# Editing a nanobody against phosphoribosyl-ATP pyrophosphatase

The target is phosphoribosyl-ATP pyrophosphatase: MTSSSTILQRLTQTIEARKSADPAHSYIAKLLSSNEDKVLKKIAEEAAETIMACKDNDREQIIYETADLWFHCLIMLARHDISPEAILSELERREGVSGIEEKLSRSQNQPEPTKAE

The starting nanobody, numbered sequentially like the target: QVQLQESGGGLVQAGGSLRLSCAASGNYFEYLEYGWYRQAPGKEREFVAGIYKDDTNYADSVKGRFTISRDNAKNTVYLQMNSLKPEDTAVYYCAAISLYTLKPYWGQGTQVTVSS

Computed backbone of the complex, before any changes:
Amino acid sequence: MTSSSTILQRLTQTIEARKSADPAHSYIAKLLSSNEDKVLKKIAEEAAETIMACKDNDREQIIYETADLWFHCLIMLARHDISPEAILSELERREGVSGIEEKLSRSQNQPEPTKAE
Amino acid sequence: QVQLQESGGGLVQAGGSLRLSCAASGNYFEYLEYGWYRQAPGKEREFVAGIYKDDTNYADSVKGRFTISRDNAKNTVYLQMNSLKPEDTAVYYCAAISLYTLKPYWGQGTQVTVSS
């Protein structure tokens, strides 16, 4: 990484700053402090909007709704004190475990001449 | 950059109604929470109402009397003010706030005066 902060780090800081804000004055603070069903409902709604954008074959709308869905997921994670880096680490773990298992399987069954990487 | 222009203020008798408008220029509306704030002479600016998409919030002092709404085709946010009281007298400001950076943008304000 060539930057001192990533977009995920900056968004995390923004969301954390709203944990102490008045929920009557801030959408993010409202989602952080109210009944959790409120943010969970928003996630379901944004997922439906993403689906509709895909059915419309609208590239700009797909990007917009997917970003909005992801942002609401970040708010949900913040309610549980889970950083987005934890999600990235889990995905990296799945990538490494699959690769390790594939390599072990190849060495047990003799090298295949046609597959690389 | 977002620019906001309020209109619709004026003088009205107690019990009356006014509708404020806030026209937003530029292509930034999809990432912004919009709101109305007010400042009476000698007081701090206070929150009145906010809207993000179809999610709305109101200060307790205006619930049931004021309604915030938006028209995405016109990039305009409205504040319908009913059952006005002299205590509602203030300069009303439109604001837009980025959900992603929390950077605020402010209009110049419009005067609302409610006479007894």

All structures and binding outcomes here are computed predictions, not laboratory measurements.

## Glu30Gln

What happens when the binder's CDR1 residue Glu30 loses its charge and becomes glutamine?

Computed binding stays about level. Both residues lie against target Tyr64, and the hydrogen bond that Gln30 adds through its backbone brings no clear benefit. The starting design stays.

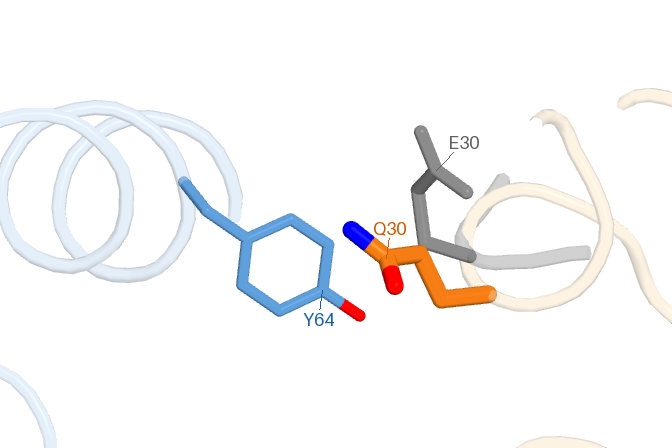
Glu30Gln beside target Tyr64, with the old side chain gray, the new one orange and target residues blue. These views use one predicted model apiece and draw its polar contacts as dashes; a bond that most other predictions lack is treated as absent in the text.

## Leu102Gln

How does a polar glutamine fare in place of CDR3's Leu102?

There is little change in computed binding. Leucine touches target Thr14 and Arg18, while glutamine gives up Thr14 but both touches and hydrogen-bonds to Arg18. The trade appears even, and Leu102 remains.

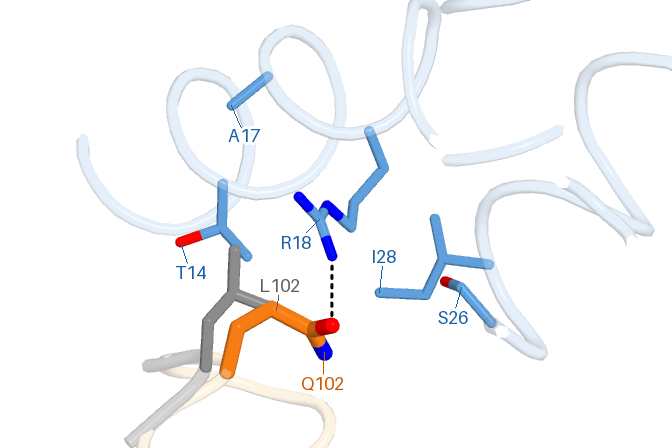
Leu102Gln with target Thr14, Ala17 and Arg18.

## Thr101Asn

What does swapping one small polar residue for another at CDR3 position 101 do?

Computed binding holds steady. Threonine and asparagine each only graze target Thr14, so little seems to be at stake. The edit is not kept.

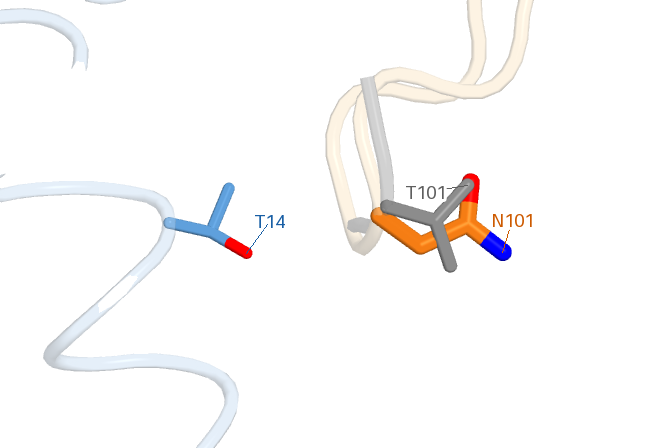
Thr101Asn near target Thr14.

## Asp55Pro

What follows from putting proline at CDR2 position 55?

Computed binding goes down sharply, and the mutant cannot be placed reliably on the target. Asp55 rests on target Tyr27 and forms salt bridges with Lys30 and Lys42. Proline cannot pair with lysines and may also distort the loop, so Asp55 stays.

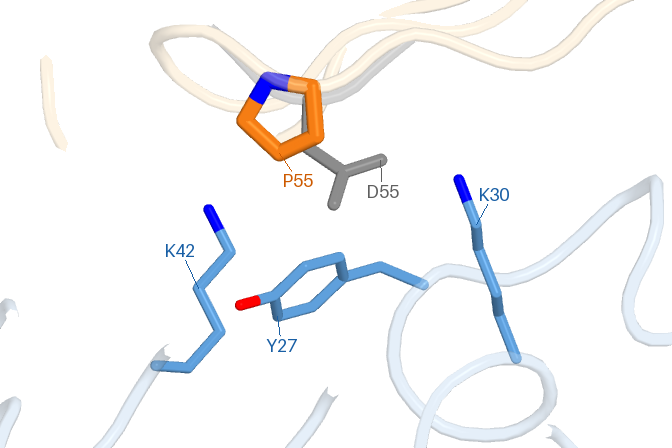
Asp55Pro laid onto the earlier design's pose, with target Tyr27, Lys30 and Lys42.

## Leu102Lys

How does a positive charge do at CDR3 position 102?

It sends computed binding far down, leaving the pose uncertain. Leu102 sits against target Thr14 and Arg18. Since neutral glutamine is tolerated, repulsion between lysine and Arg18 is a likely cause. The edit is dropped.

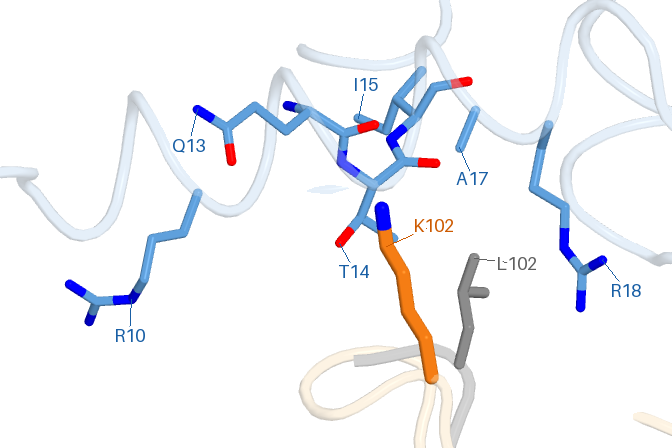
Leu102Lys laid onto the earlier design's pose, with target Arg10, Thr14 and Arg18.

## Tyr100Asp

What if CDR3's aromatic Tyr100 becomes aspartate?

Computed binding goes down a long way, with no dependable pose. The tyrosine nestles against target Leu11 and Phe71, and its backbone hydrogen-bonds to Thr14. A short, charged side chain probably suits that hydrophobic patch poorly. Tyr100 is retained.

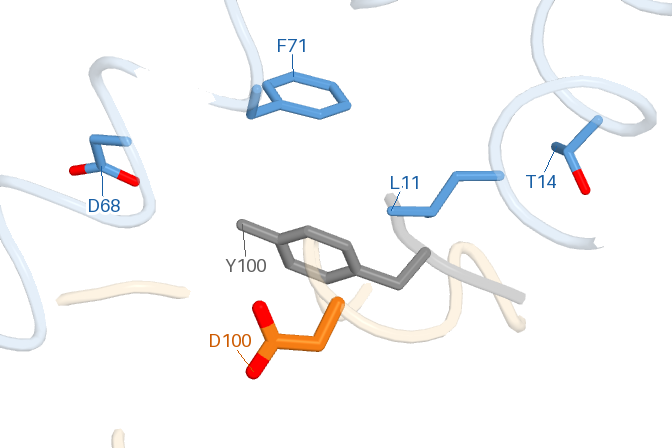
Tyr100Asp with target Leu11, Thr14, Asp68 and Phe71.

## Leu102Tyr

What is the effect of an aromatic ring at CDR3 position 102?

Computed binding goes down, though less than with lysine, and the pose is again unsettled. The spot beside target Thr14 and Arg18 accepts leucine or glutamine, so the ring may simply be too bulky. Leucine keeps its place.

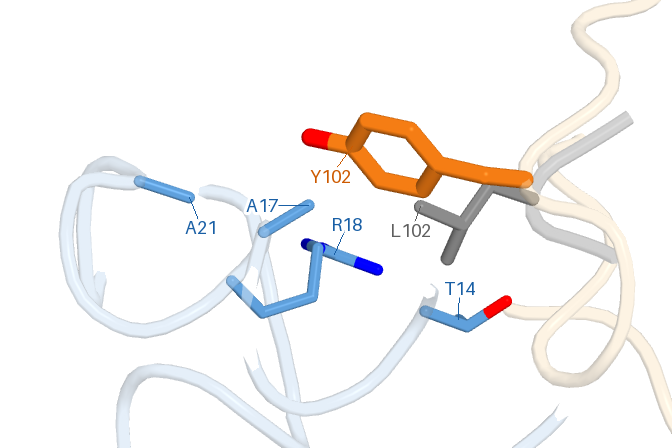
Leu102Tyr with target Thr14, Ala17, Arg18 and Ala21.

## Tyr52Glu, Asp55Glu, Asn57Asp and Ile97Val

How does a mutant fare with three edits to acidic residues in CDR2 and a smaller residue in CDR3?

Computed binding goes down steeply, and no trustworthy pose emerges. In the starting binder, Tyr52 contacts target Tyr27 and hydrogen-bonds to Asp68, Asp55 pairs with target Lys30 and Lys42, Asn57 hydrogen-bonds to Lys30, and Ile97 just brushes target Arg18. Glutamate at 52 might repel Asp68, but no single edit can be blamed. All four are discarded.

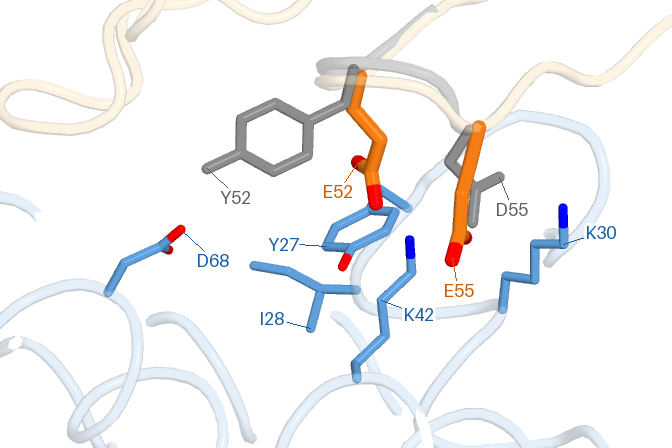
Tyr52Glu and Asp55Glu laid onto the earlier design's pose, with target Tyr27, Lys30, Lys42 and Asp68.

## Lys53Arg, Ile97Leu, Thr101Asn and Pro104Glu

What comes of combining an arginine in CDR2 with three CDR3 edits?

Computed binding goes up, and this mutant becomes the best design so far. Lys53 forms salt bridges with target Glu46 and Asp68. Arg53 keeps both, adds Glu65 and leans on Tyr64, plausibly because its broad charged tip can reach several acids at once.

Leu97 now meets target His25, and Asn101's backbone hydrogen-bonds to target Arg18. Neither residue at 104 makes a lasting contact here. Elsewhere, binder Tyr37, Ser98 and Leu102 gain contacts with target His25, Arg18 and Ala17 respectively, while CDR2 loses a salt bridge and two hydrogen bonds to target Lys30. The gain belongs to the four edits as a group, and all are carried forward.

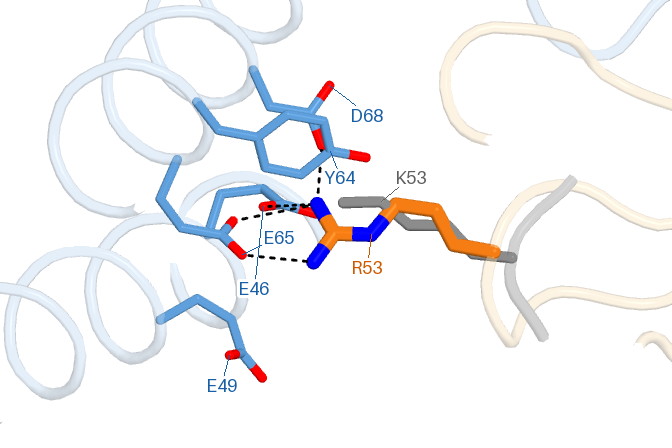
Lys53Arg with target Glu46, Glu49, Tyr64, Glu65 and Asp68.

## Asn101His

What happens when CDR3's new Asn101 becomes histidine?

Computed binding goes down heavily, and the binder's placement becomes doubtful. Asn101 bonds to target Arg18 through its backbone, which histidine could also do, so the contacts do not explain the loss. Perhaps the ring fits the loop less well than small threonine or asparagine. Asn101 stays.

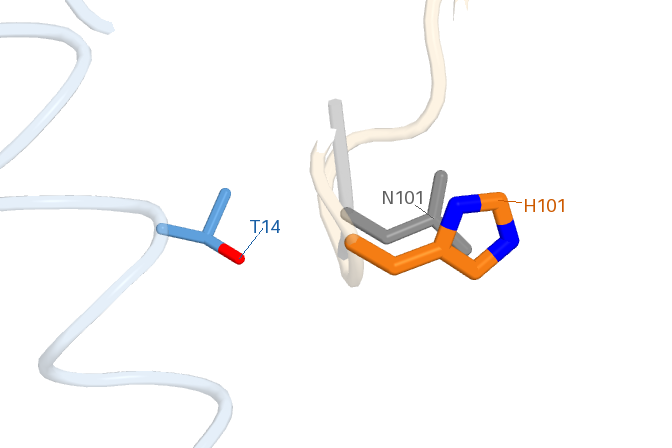
Asn101His near target Thr14.

## Arg53Gly

What does removing the side chain at CDR2 position 53 do?

The result is a large drop in computed binding, without a reliable pose. Glycine can replace neither arginine's salt bridges to target Glu46, Glu65 and Asp68 nor its contact with Tyr64. This suggests that the acidic cluster is a major anchor, and Arg53 is kept.

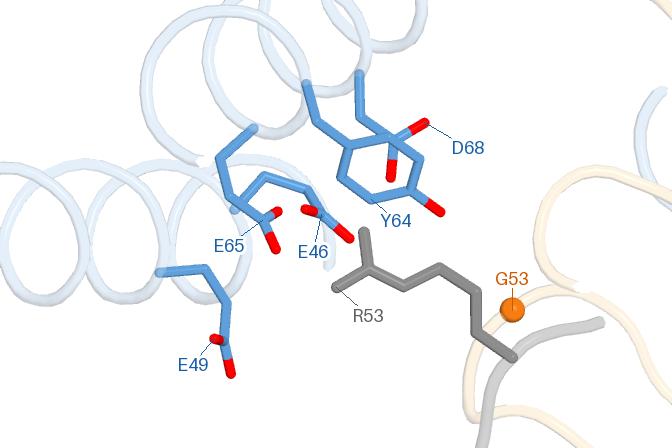
Arg53Gly laid onto the earlier design's pose, with target Glu46, Tyr64, Glu65 and Asp68.

## Tyr52His

How does a smaller ring serve at CDR2 position 52?

Computed binding goes down. Histidine still touches target Tyr27 but lacks tyrosine's hydrogen bond to Asp68, probably because it is too short. Binder Glu30 also loses its bond to target Tyr64, and binder Leu99 its contact with target Ile28. Tyr52 remains.

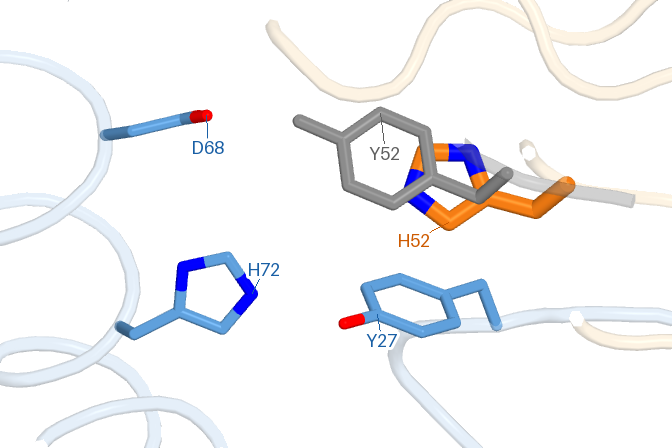
Tyr52His with target Tyr27, Asp68 and His72.

## Asp55Pro, with Arg53 present

How does proline at CDR2 position 55 fare in the best design so far?

Once more computed binding goes far down, with the pose unresolved. Here Asp55 touches target Tyr27 and pairs with Lys42, though it also lies near the like-charged Glu45. Any relief from that repulsion seems outweighed by the lost salt bridge or a strained loop. The edit is rejected.

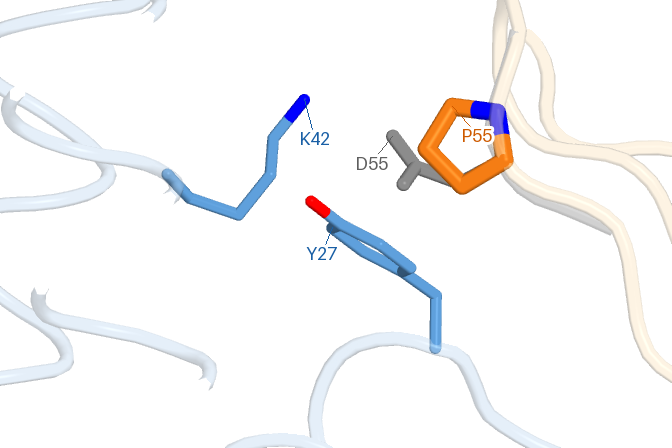
Asp55Pro laid onto the earlier design's pose, with target Tyr27 and Lys42.

## Glu30Gln, with Arg53 present

What does glutamine at CDR1 position 30 do in this edited binder?

This time computed binding goes up. Glu30 here has only a backbone hydrogen bond to target Tyr64, whereas Gln30 keeps that bond and also settles against the tyrosine. The same edit is neutral in the starting binder, so its value apparently depends on the rest of the design. This mutant is now the best design so far.

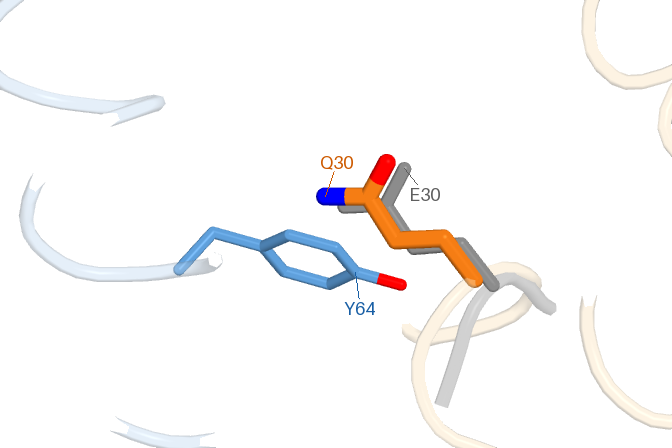
Glu30Gln beside target Tyr64.

## Tyr52Ile

What if CDR2 position 52 carries a branched hydrophobic residue?

Computed binding goes down markedly. Isoleucine touches target His25, Ser26 and Tyr27 but has no hydrogen bond to Asp68. Binder Gln30 loses its bond to target Tyr64, Asp55 its salt bridge to target Lys42, and Leu99 its contact with target Ile28, while binder Arg53 ends up near the positive Lys42. Tyrosine, which stays, seems to hold the surrounding interface in position.

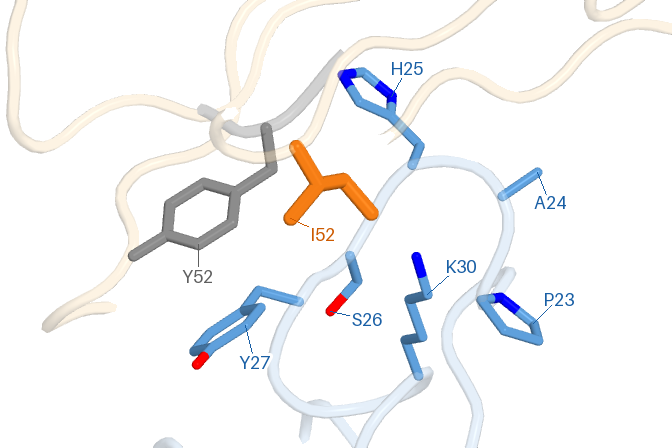
Tyr52Ile with the old binder laid onto the new pose, showing target His25, Ser26 and Tyr27.

## Glu104Pro

What happens when CDR3 position 104 returns to its original proline?

Computed binding goes down by a wide margin. In the best design so far, Glu104 hydrogen-bonds to target His25, while proline makes no stable contact. Binder Tyr37 also loses touch with His25, although binder Asn57 gains a bond to the backbone of target Ala24. Glutamate may help secure His25 or suit the edited loop's shape, and it is kept.

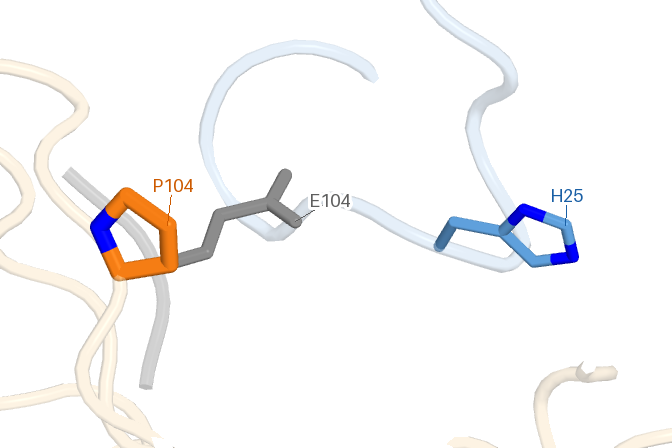
Glu104Pro near target His25.

## Asn57Trp

How does a large aromatic residue do at CDR2 position 57?

Up goes computed binding, making this the best design so far. Asn57 touches only target Lys30. Tryptophan keeps that contact, lies against Tyr27 and hydrogen-bonds to the backbone of Ala24. Its broad ring, which carries a hydrogen-bond donor, probably suits this mixed surface.

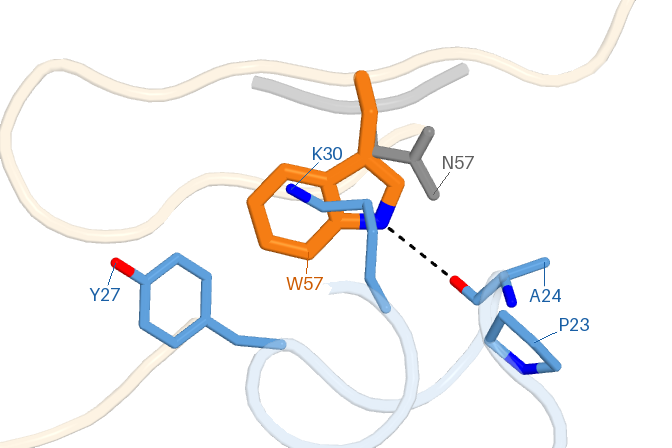
Asn57Trp with target Pro23, Ala24, Tyr27 and Lys30.

## Tyr31Arg

What does arginine do in place of CDR1's Tyr31?

Computed binding goes down. Both residues touch target Tyr64, but with arginine the binder's Gln30 no longer rests against it. Binder Asp55 is also no longer close to target Glu45, evidently without enough benefit. An aromatic ring may be the better partner for Tyr64, and Tyr31 stays.

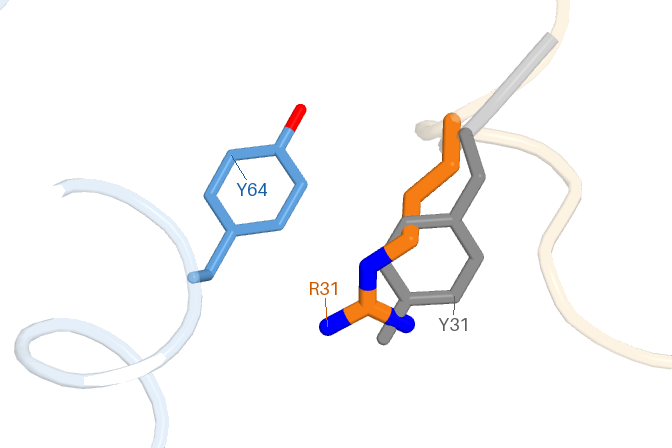
Tyr31Arg beside target Tyr64.

## Gln30Glu, Leu32Tyr, Trp57Asn and Ser98Asn

What results from reverting binder positions 30 and 57 while also editing 32 in CDR1 and 98 in CDR3?

Together they bring computed binding down. Glu30 keeps Gln30's contacts with target Tyr64, and neither residue at 32 engages the target consistently. Asn57 hydrogen-bonds to target Lys30 but gives up tryptophan's hold on Ala24 and Tyr27. Asn98 lacks Ser98's backbone bond to target Arg18, and binder Asn101 loses its own. Binder Tyr37 also leaves target His25. The blame cannot be divided among the edits, and none is kept.

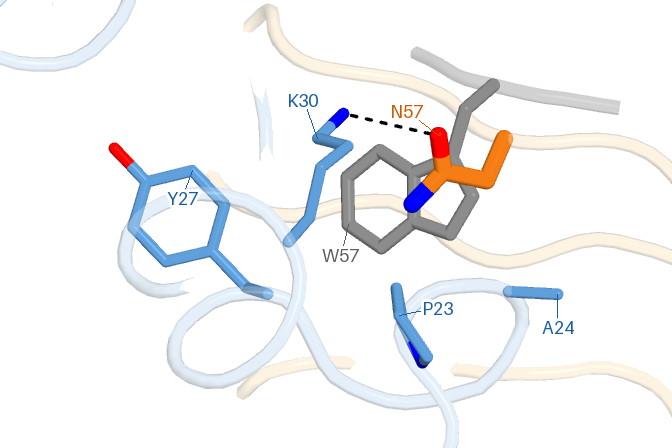
Trp57Asn with target Pro23, Ala24, Tyr27 and Lys30.

## The best design overall

The best design carries Glu30Gln, Lys53Arg, Asn57Trp, Ile97Leu, Thr101Asn and Pro104Glu. Its computed binding is far above that of the starting nanobody, though the predicted interface is only moderately certain.

Its sequence is: QVQLQESGGGLVQAGGSLRLSCAASGNYFQYLEYGWYRQAPGKEREFVAGIYRDDTWYADSVKGRFTISRDNAKNTVYLQMNSLKPEDTAVYYCAALSLYNLKEYWGQGTQVTVSS

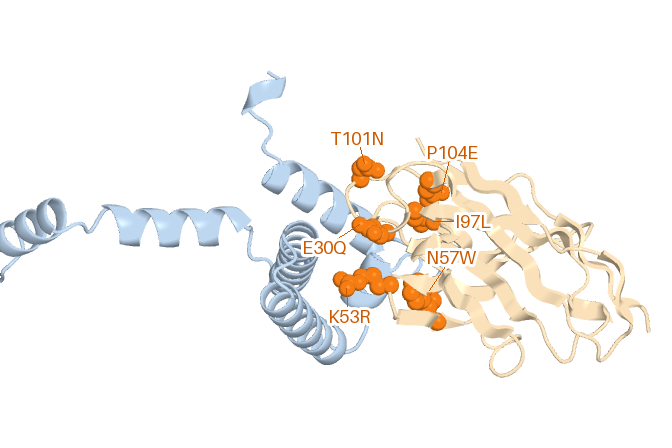
The whole final complex, with the target pale blue, the binder pale orange and side chains that differ from the start as orange spheres.

## What this target wants from a binder

In CDR2, the predictions favor a long positive side chain at 53 facing target Glu46, Glu65 and Asp68, and a tyrosine at 52 spanning target Tyr27 and Asp68. They also favor aspartate at 55 beside target Lys42, and tryptophan at 57 across target Ala24, Tyr27 and Lys30. In CDR1, Gln30 and aromatic Tyr31 suit target Tyr64.

In CDR3, the predictions favor Tyr100 on target Leu11 and Phe71, alongside the unedited Leu99 on target Tyr27, Ile28 and Phe71. Near target Arg18, they prefer a small residue at 101 and a neutral, medium-sized one at 102. Glutamate is favored over proline at 104, although its bond to target His25 appears in only some models.

The predictions argue against proline at binder position 55, glycine at 53, histidine or isoleucine at 52, arginine at 31, aspartate at 100, histidine at 101, and lysine or tyrosine at 102.